The surface covered by this antibody Fv consists of two short strands, the loop between them and part of a neighbouring helix. It belongs to the MerR-type helix-turn-helix domain of the multidrug-efflux transporter 1 regulator from Bacillus subtilis. All structures and outcomes here are computed predictions, not laboratory measurements.

Target: YYSIGEVSKLANVSIKALRYYDKIDLFKPAYVDPDTSYRYYTDSQLIHLDLIKSLKYIGTPLEEMKKAQDL

Starting design: VH: EVQLVESGGGLVQPGGSLKLSCAASGFTFSNYIINWVRQAPGKGLEWVARILEKPEEYDTYYADSVKDRFTISRDDSKNTAYLQMNNLKTEDTAVYYCARIDPRTRSGMDYWGQGTLVTVSS VL: QTVVTQEPSLTVSPGGTVTLTCGSSTGAVTDGNMPNWVQQKPGQAPRGLIGSTNKRFSGTPARFSGSLLGGKAALTLSGVQPEDEAEYYCLLGYGYTRVFGGGTKLTVL

The predicted pose of the binder on its target:
Amino acid sequence: YYSIGEVSKLANVSIKALRYYDKIDLFKPAYVDPDTSYRYYTDSQLIHLDLIKSLKYIGTPLEEMKKAQDL
Amino acid sequence: EVQLVESGGGLVQPGGSLKLSCAASGFTFSNYIINWVRQAPGKGLEWVARILEKPEEYDTYYADSVKDRFTISRDDSKNTAYLQMNNLKTEDTAVYYCARIDPRTRSGMDYWGQGTLVTVSS
Amino acid sequence: QTVVTQEPSLTVSPGGTVTLTCGSSTGAVTDGNMPNWVQQKPGQAPRGLIGSTNKRFSGTPARFSGSLLGGKAALTLSGVQPEDEAEYYCLLGYGYTRVFGGGTKLTVL
Repeated sequence: YYSIGEVSKLANVSIKALRYYDKIDLFKPAYVDPDTSYRYYTDSQLIHLDLIKSLKYIGTPLEEMKKAQDL
Repeated sequence: EVQLVESGGGLVQPGGSLKLSCAASGFTFSNYIINWVRQAPGKGLEWVARILEKPEEYDTYYADSVKDRFTISRDDSKNTAYLQMNNLKTEDTAVYYCARIDPRTRSGMDYWGQGTLVTVSS
Repeated sequence: QTVVTQEPSLTVSPGGTVTLTCGSSTGAVTDGNMPNWVQQKPGQAPRGLIGSTNKRFSGTPARFSGSLLGGKAALTLSGVQPEDEAEYYCLLGYGYTRVFGGGTKLTVL
């Protein structure tokens, strides 16, 4: 598992962006610590995050980005 | 020496508003997560809200029962957390406690305040 | 609707051993739910006893121990003292939220 800080470094995405993606259900953590609310992600989720970055770069609407991840 | 003191409770009509305060002392307040937990008269405890520490940019989380009606906040310069309660209902009647969590030790809610009573009644 | 279930009441003799349990309506309780235990004596504010399943807070007597037992969180008191008469709440995590059990009233007779 990767912390939000580790994902931010590996994927070159800000921590604020990762928190926002969680809030809008675009990219949610695999586990949340119920005492601290700290977010943790799996290796496979980093692949999905690369897709999100590519779709956002070309201006894909939010609902289309969510559909693309379901595939 | 660790102390949390709640205030601002009182009697309010349904649909009304109150703002609770949790004044802290004896620890470095900005490093701690603050929770609100309530206890209806003669009933058990219910978690209400959480606000994270300064390094986590004060992010907030709420129980479904109070979401969109309650707002947790803090002012670290005053060592105080707040709970703004809007559109109050009779089922919100409870003693409201604040409690701290040390995110570094993941110790859970070790110290609690004495509580402040909120009564929502016509 | 997530429900956290505790025994409503238990009785133990001074010096005896008692185990309180904490079950989840969603299935077996694991370390991922990070069970916490809270003590509340009559007319007093609650205080934390144990976090993260089995970690005693500073000031929690060694006679209190936490564990996972038969798919539930458990609080075991060994060598119970009269001052342990209180209500005990467990607290389980579900994503960003925490849910308390209904509480166990422990009577020491």

Numbering runs sequentially along each chain rather than following an antibody scheme. Binder residues carry VH or VL, and all others belong to the target. Each candidate is made from the working design, the best one so far.

## Candidate 1: VL M34→K

Problem: VL M34, in CDR-L1, rests against P34 in the target loop. Would dropping VL M34→K from the panel mean missing a better binder?

Solution: Yes, it is predicted to bind better, and it becomes the working design. The lysine keeps the P34 contact and forms salt bridges with D33 and D35. A polar side chain probably suits this acidic loop better than methionine does.

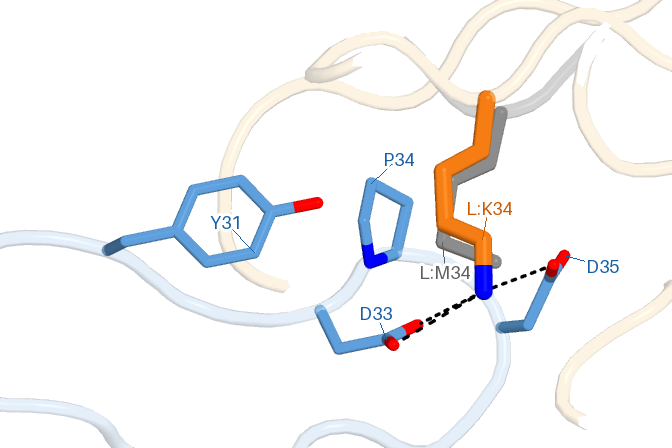
VL M34→K, with the old side chain in gray, the new one in orange and target Y31, D33, P34 and D35 in blue. Throughout, dashed lines are the polar contacts of just the one model drawn; the description keeps to bonds found in a majority of the models.

## Candidate 2: VH P103→Y

Problem: VH P103, in CDR-H3, lies against Y38. Which binds more tightly, VH P103→Y or the working design?

Solution: Neither; they look equivalent in the prediction, so proline stays. The tyrosine only grazes T36 and Y38, while VH E53 and VH R106 gain packing against Y38, which may compensate.

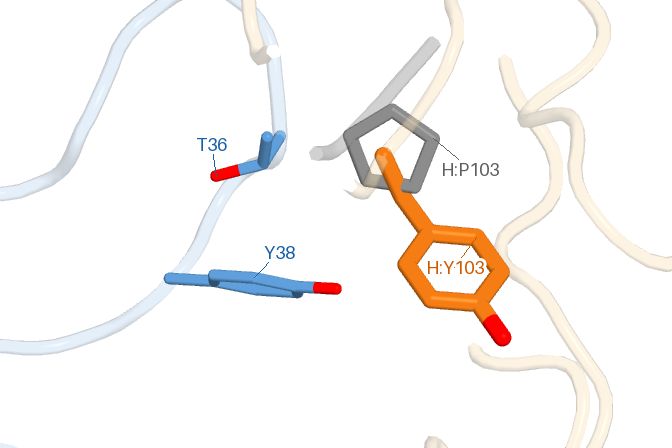
VH P103→Y beside target T36 and Y38.

## Candidate 3: VH E56→H

Problem: VH E56, in CDR-H2, forms a salt bridge with R19 on the helix and leans on Y38. If VH E56→H were the only change, would binding remain the same?

Solution: Yes, predicted binding is about the same, and glutamate stays. The salt bridge gives way to a backbone hydrogen bond with R19, and the histidine both contacts Y38 and hydrogen-bonds to it. VH R106 also trades its bond to Y40 for a salt bridge with D33. These exchanges seem to balance.

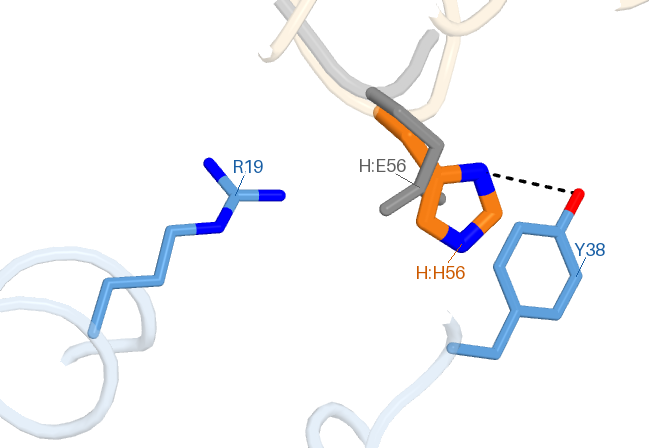
VH E56→H beside target R19 and Y38.

## Candidate 4: VL K34→S

Problem: VL K34 lies along D33, P34 and D35, pairing with both aspartates. Does VL K34→S hold the target more tightly?

Solution: Seemingly not; its modelled grip stays similar, and lysine is retained. Serine touches P34 and hydrogen-bonds to D35. Elsewhere, VH R106 shifts from Y40 to Y31 and D33, and VL G32 loses its backbone bond to Y31. Since serine matches lysine, a polar contact with D35 may matter more here than positive charge.

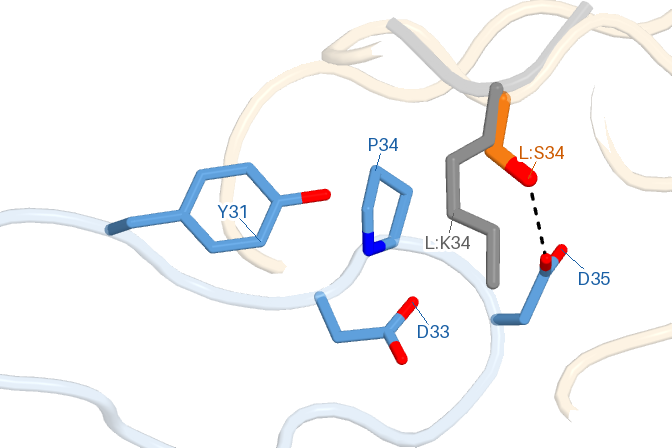
VL K34→S beside target Y31, D33, P34 and D35.

## Candidate 5: VH R106→G and VL R98→Q

Problem: VH R106, in CDR-H3, hydrogen-bonds to Y40. VL R98, in CDR-L3, touches P34 and forms a salt bridge with D35. Is VH R106→G with VL R98→Q a gain, a loss or neutral for binding?

Solution: A predicted gain, and both mutations enter the working design. The glycine only brushes D35 and T36. The glutamine stays against P34 and hydrogen-bonds to its backbone and to D35. A neutral amide may fit the loop better than the longer arginine, but this candidate alone cannot assign the credit.

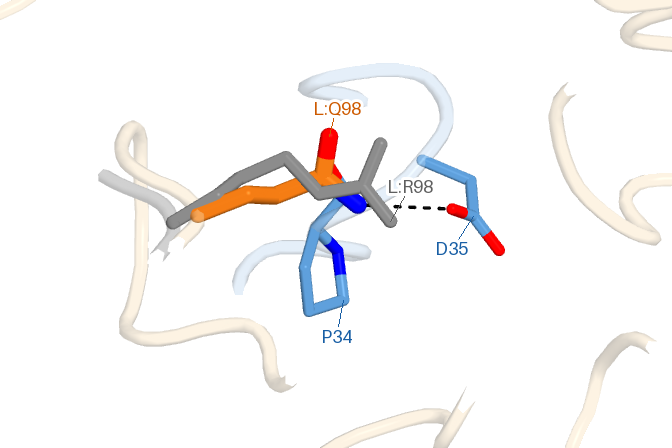
VL R98→Q beside target P34 and D35.

## Candidate 6: VH E56→Y and VH P103→T

Problem: VH E56 pairs with R19, and both it and VH P103 contact Y38. Would VH E56→Y with VH P103→T be preferred over the working design?

Solution: No; neither design is predicted to bind better, and the pair is set aside. The tyrosine makes a backbone hydrogen bond with R19 and rests on Y38, which the threonine hardly reaches. VH I33 and VH E53 gain packing against Y38, as VH E57 does against R19, while VH L52 leaves S37. Neighbours appear able to make up for what is lost.

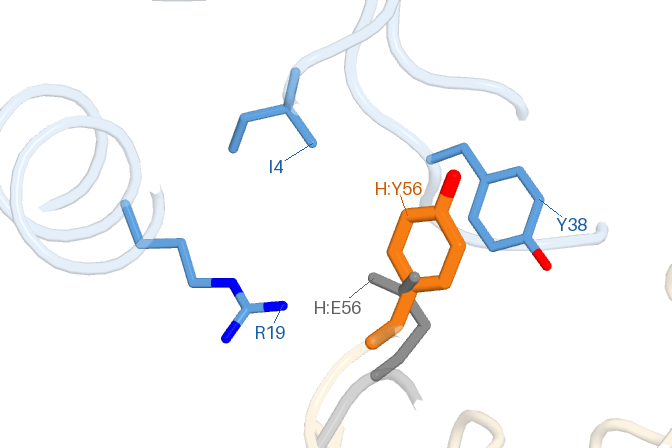
VH E56→Y beside target I4, R19 and Y38.

## Candidate 7: VH G106→R

Problem: VH G106 makes only glancing contact with D35 and T36. Would leaving out the reversion VH G106→R mean missing a better binder?

Solution: No, it is expected to bind about the same, so glycine stays. The arginine merely skims D33, D35, T36 and Y40, and VH E53 gains packing against Y38. Because undoing this half of the earlier pair changes little, VL R98→Q probably accounts for that gain.

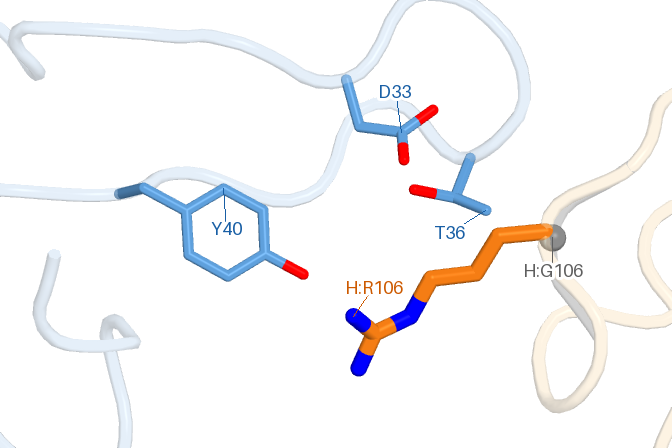
VH G106→R beside target D33, T36 and Y40.

## Candidate 8: VH R50→F and VH E53→F

Problem: In CDR-H2, VH R50 lies against D35 and hydrogen-bonds to S37 and the backbones of P34 and D35, while VH E53 hydrogen-bonds to Y38. Which binds more tightly, the candidate with VH R50→F and VH E53→F or the working design?

Solution: The working design, by a large predicted margin, so it stands. The candidate cannot be placed reliably on the target, leaving its contacts unknown. Phenylalanine side chains cannot supply those hydrogen bonds, a plausible cause, though neither mutation can be singled out.

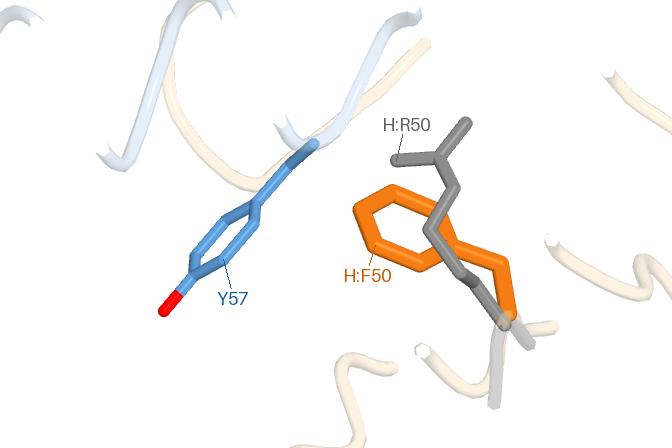
VH R50→F with target Y57, the old binder laid onto the new pose.

## Candidate 9: VH I101→H

Problem: VH I101, in CDR-H3, sits against D35. With VH I101→H as the only difference, would binding remain the same?

Solution: No, it is predicted to decrease, and isoleucine stays. Histidine still touches D35 and adds a hydrogen bond to its backbone. However, VH R50 loses its own backbone bond and packing there, and VL K34 loses packing against D33. The ring may crowd its neighbours, costing more than the new bond returns.

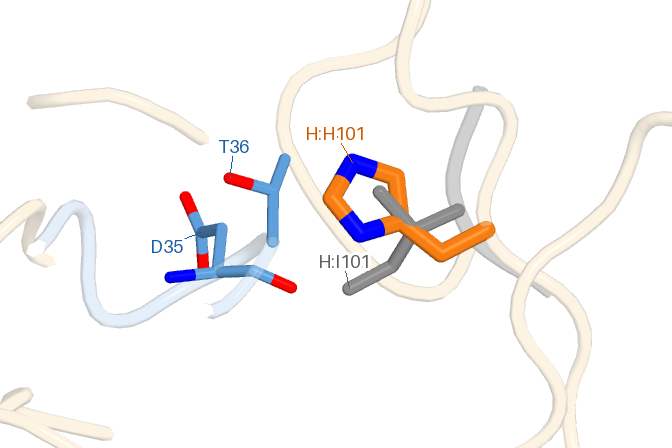
VH I101→H beside target D35 and T36.

## Candidate 10: VL G93→M and VL G95→F

Problem: In CDR-L3, VL G93 lightly touches P34, and VL G95 brushes V32, D33 and P34. Does VL G93→M with VL G95→F hold the target more tightly?

Solution: Seemingly not; its predicted grip loosens greatly, and both glycines stay. No dependable binding arrangement emerges from which to read contacts. Bulky side chains may fill the space the target loop needs, or distort a CDR that relies on glycine's flexibility. Either mutation, or both, could be responsible.

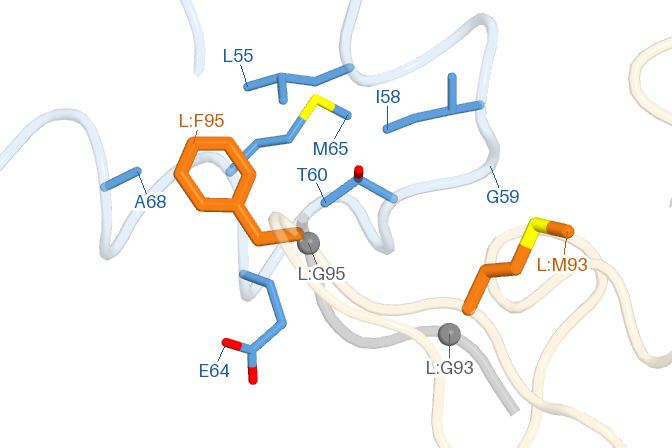
VL G93→M and VL G95→F with target L55, I58, G59, T60, E64, M65 and A68, the old binder laid onto the new pose.

## Candidate 11: VH P103→M

Problem: VH P103 still rests on Y38. Would you label VH P103→M a gain, a loss or neutral?

Solution: Neutral in the prediction, so it is not carried forward. Methionine scarcely meets T36 and Y38, while D35 loses packing from VH R50 and a hydrogen bond from VL N36. Together with the tyrosine and threonine results, this suggests that the proline's contact contributes little.

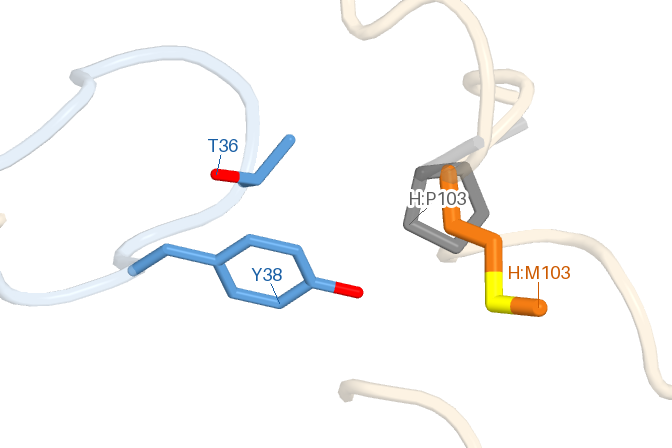
VH P103→M beside target T36 and Y38.

## Candidate 12: VL N36→F

Problem: VL N36, in CDR-L1, hydrogen-bonds to D35. Would VL N36→F be preferred for engaging the target?

Solution: No; computed binding is about equal, and asparagine stays. Phenylalanine finds no consistent target contact, and VH P103 comes away from Y38. D35 has several other partners, which may make this bond dispensable.

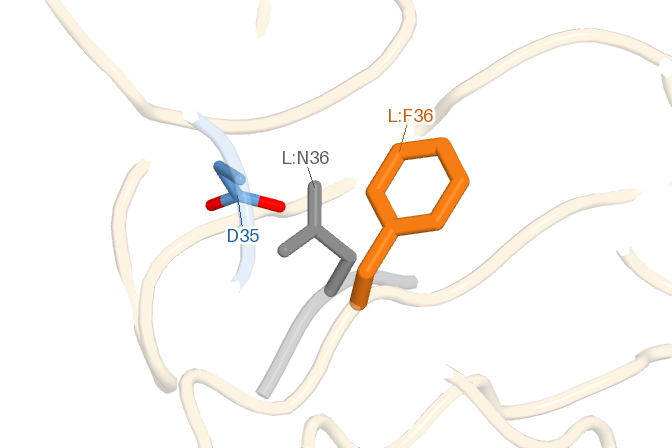
VL N36→F with target D35.

## Candidate 13: VH I101→T

Problem: VH I101 presents a branched, nonpolar side chain to D35. Would dropping VH I101→T mean missing a better binder?

Solution: No, predicted binding is about the same, and the working design is unchanged. Threonine hardly reaches D35, VH R50 loses its backbone bond and packing there, and VH L52 leaves S37. Histidine causes the same VH R50 losses yet fares worse, so those losses alone do not explain its penalty. Size or shape is a likelier cause.

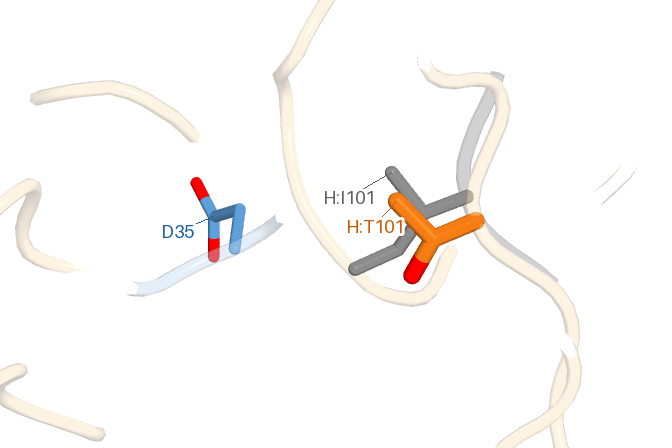
VH I101→T beside target D35.

## Candidate 14: VH D59→Q

Problem: VH D59, in CDR-H2, forms a salt bridge with K23 in the starting model and with R19 in the working design. Which binds more tightly, VH D59→Q or the working design?

Solution: The candidate, by a slight predicted margin, and it is adopted. Glutamine gives up the salt bridge, lies against R19 and hydrogen-bonds to R39. Its extra length may let it engage both arginines, while VH E56 and VH E57 still balance the charge of R19.

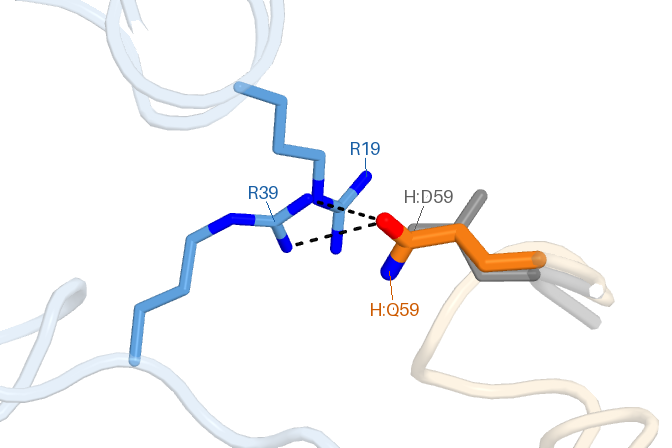
VH D59→Q beside target R19 and R39.

## The resulting design

The best design overall carries VL M34→K, VL R98→Q, VH R106→G and VH D59→Q. It is predicted to bind far better than the start, with moderate confidence in the modelled interface.

Final design: VH: EVQLVESGGGLVQPGGSLKLSCAASGFTFSNYIINWVRQAPGKGLEWVARILEKPEEYQTYYADSVKDRFTISRDDSKNTAYLQMNNLKTEDTAVYYCARIDPRTGSGMDYWGQGTLVTVSS VL: QTVVTQEPSLTVSPGGTVTLTCGSSTGAVTDGNKPNWVQQKPGQAPRGLIGSTNKRFSGTPARFSGSLLGGKAALTLSGVQPEDEAEYYCLLGYGYTQVFGGGTKLTVL

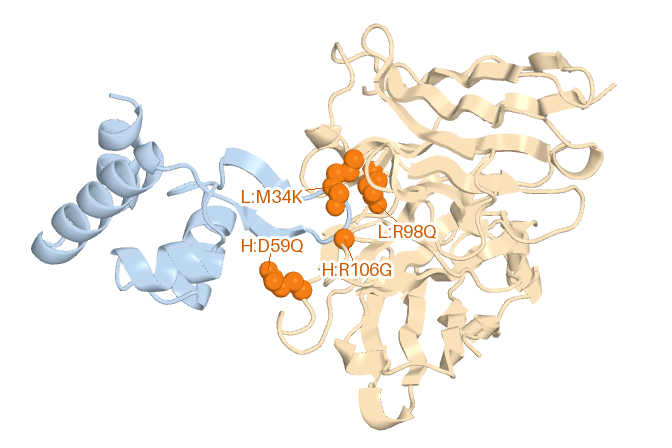
The whole final complex, with the target in pale blue, the binder in pale orange and side chains that differ from the start as orange spheres.

## What this target wants

Above all, the predictions favor polar partners for the target loop around P34 and D35. That means lysine or serine at VL 34 and glutamine at VL 98, alongside the hydrogen bonds of VH R50 and a compact isoleucine or threonine at VH 101. Hydrogen bonds can apparently serve as well as salt bridges on this loop.

Beside it, VH E53 bonds to Y38, VH E56 and VH E57 pair with R19, and glutamine is slightly favored at VH 59. VH Y61 and VL Y96 contact S37 and R39, although their importance is untested. VH 56, VH 103, VH 106 and VL 36 tolerate the substitutions tried, with no clear benefit.

The predictions disfavor histidine at VH 101. They argue most strongly against replacing both VH R50 and VH E53 with phenylalanine, and against putting bulky side chains in place of both VL G93 and VL G95.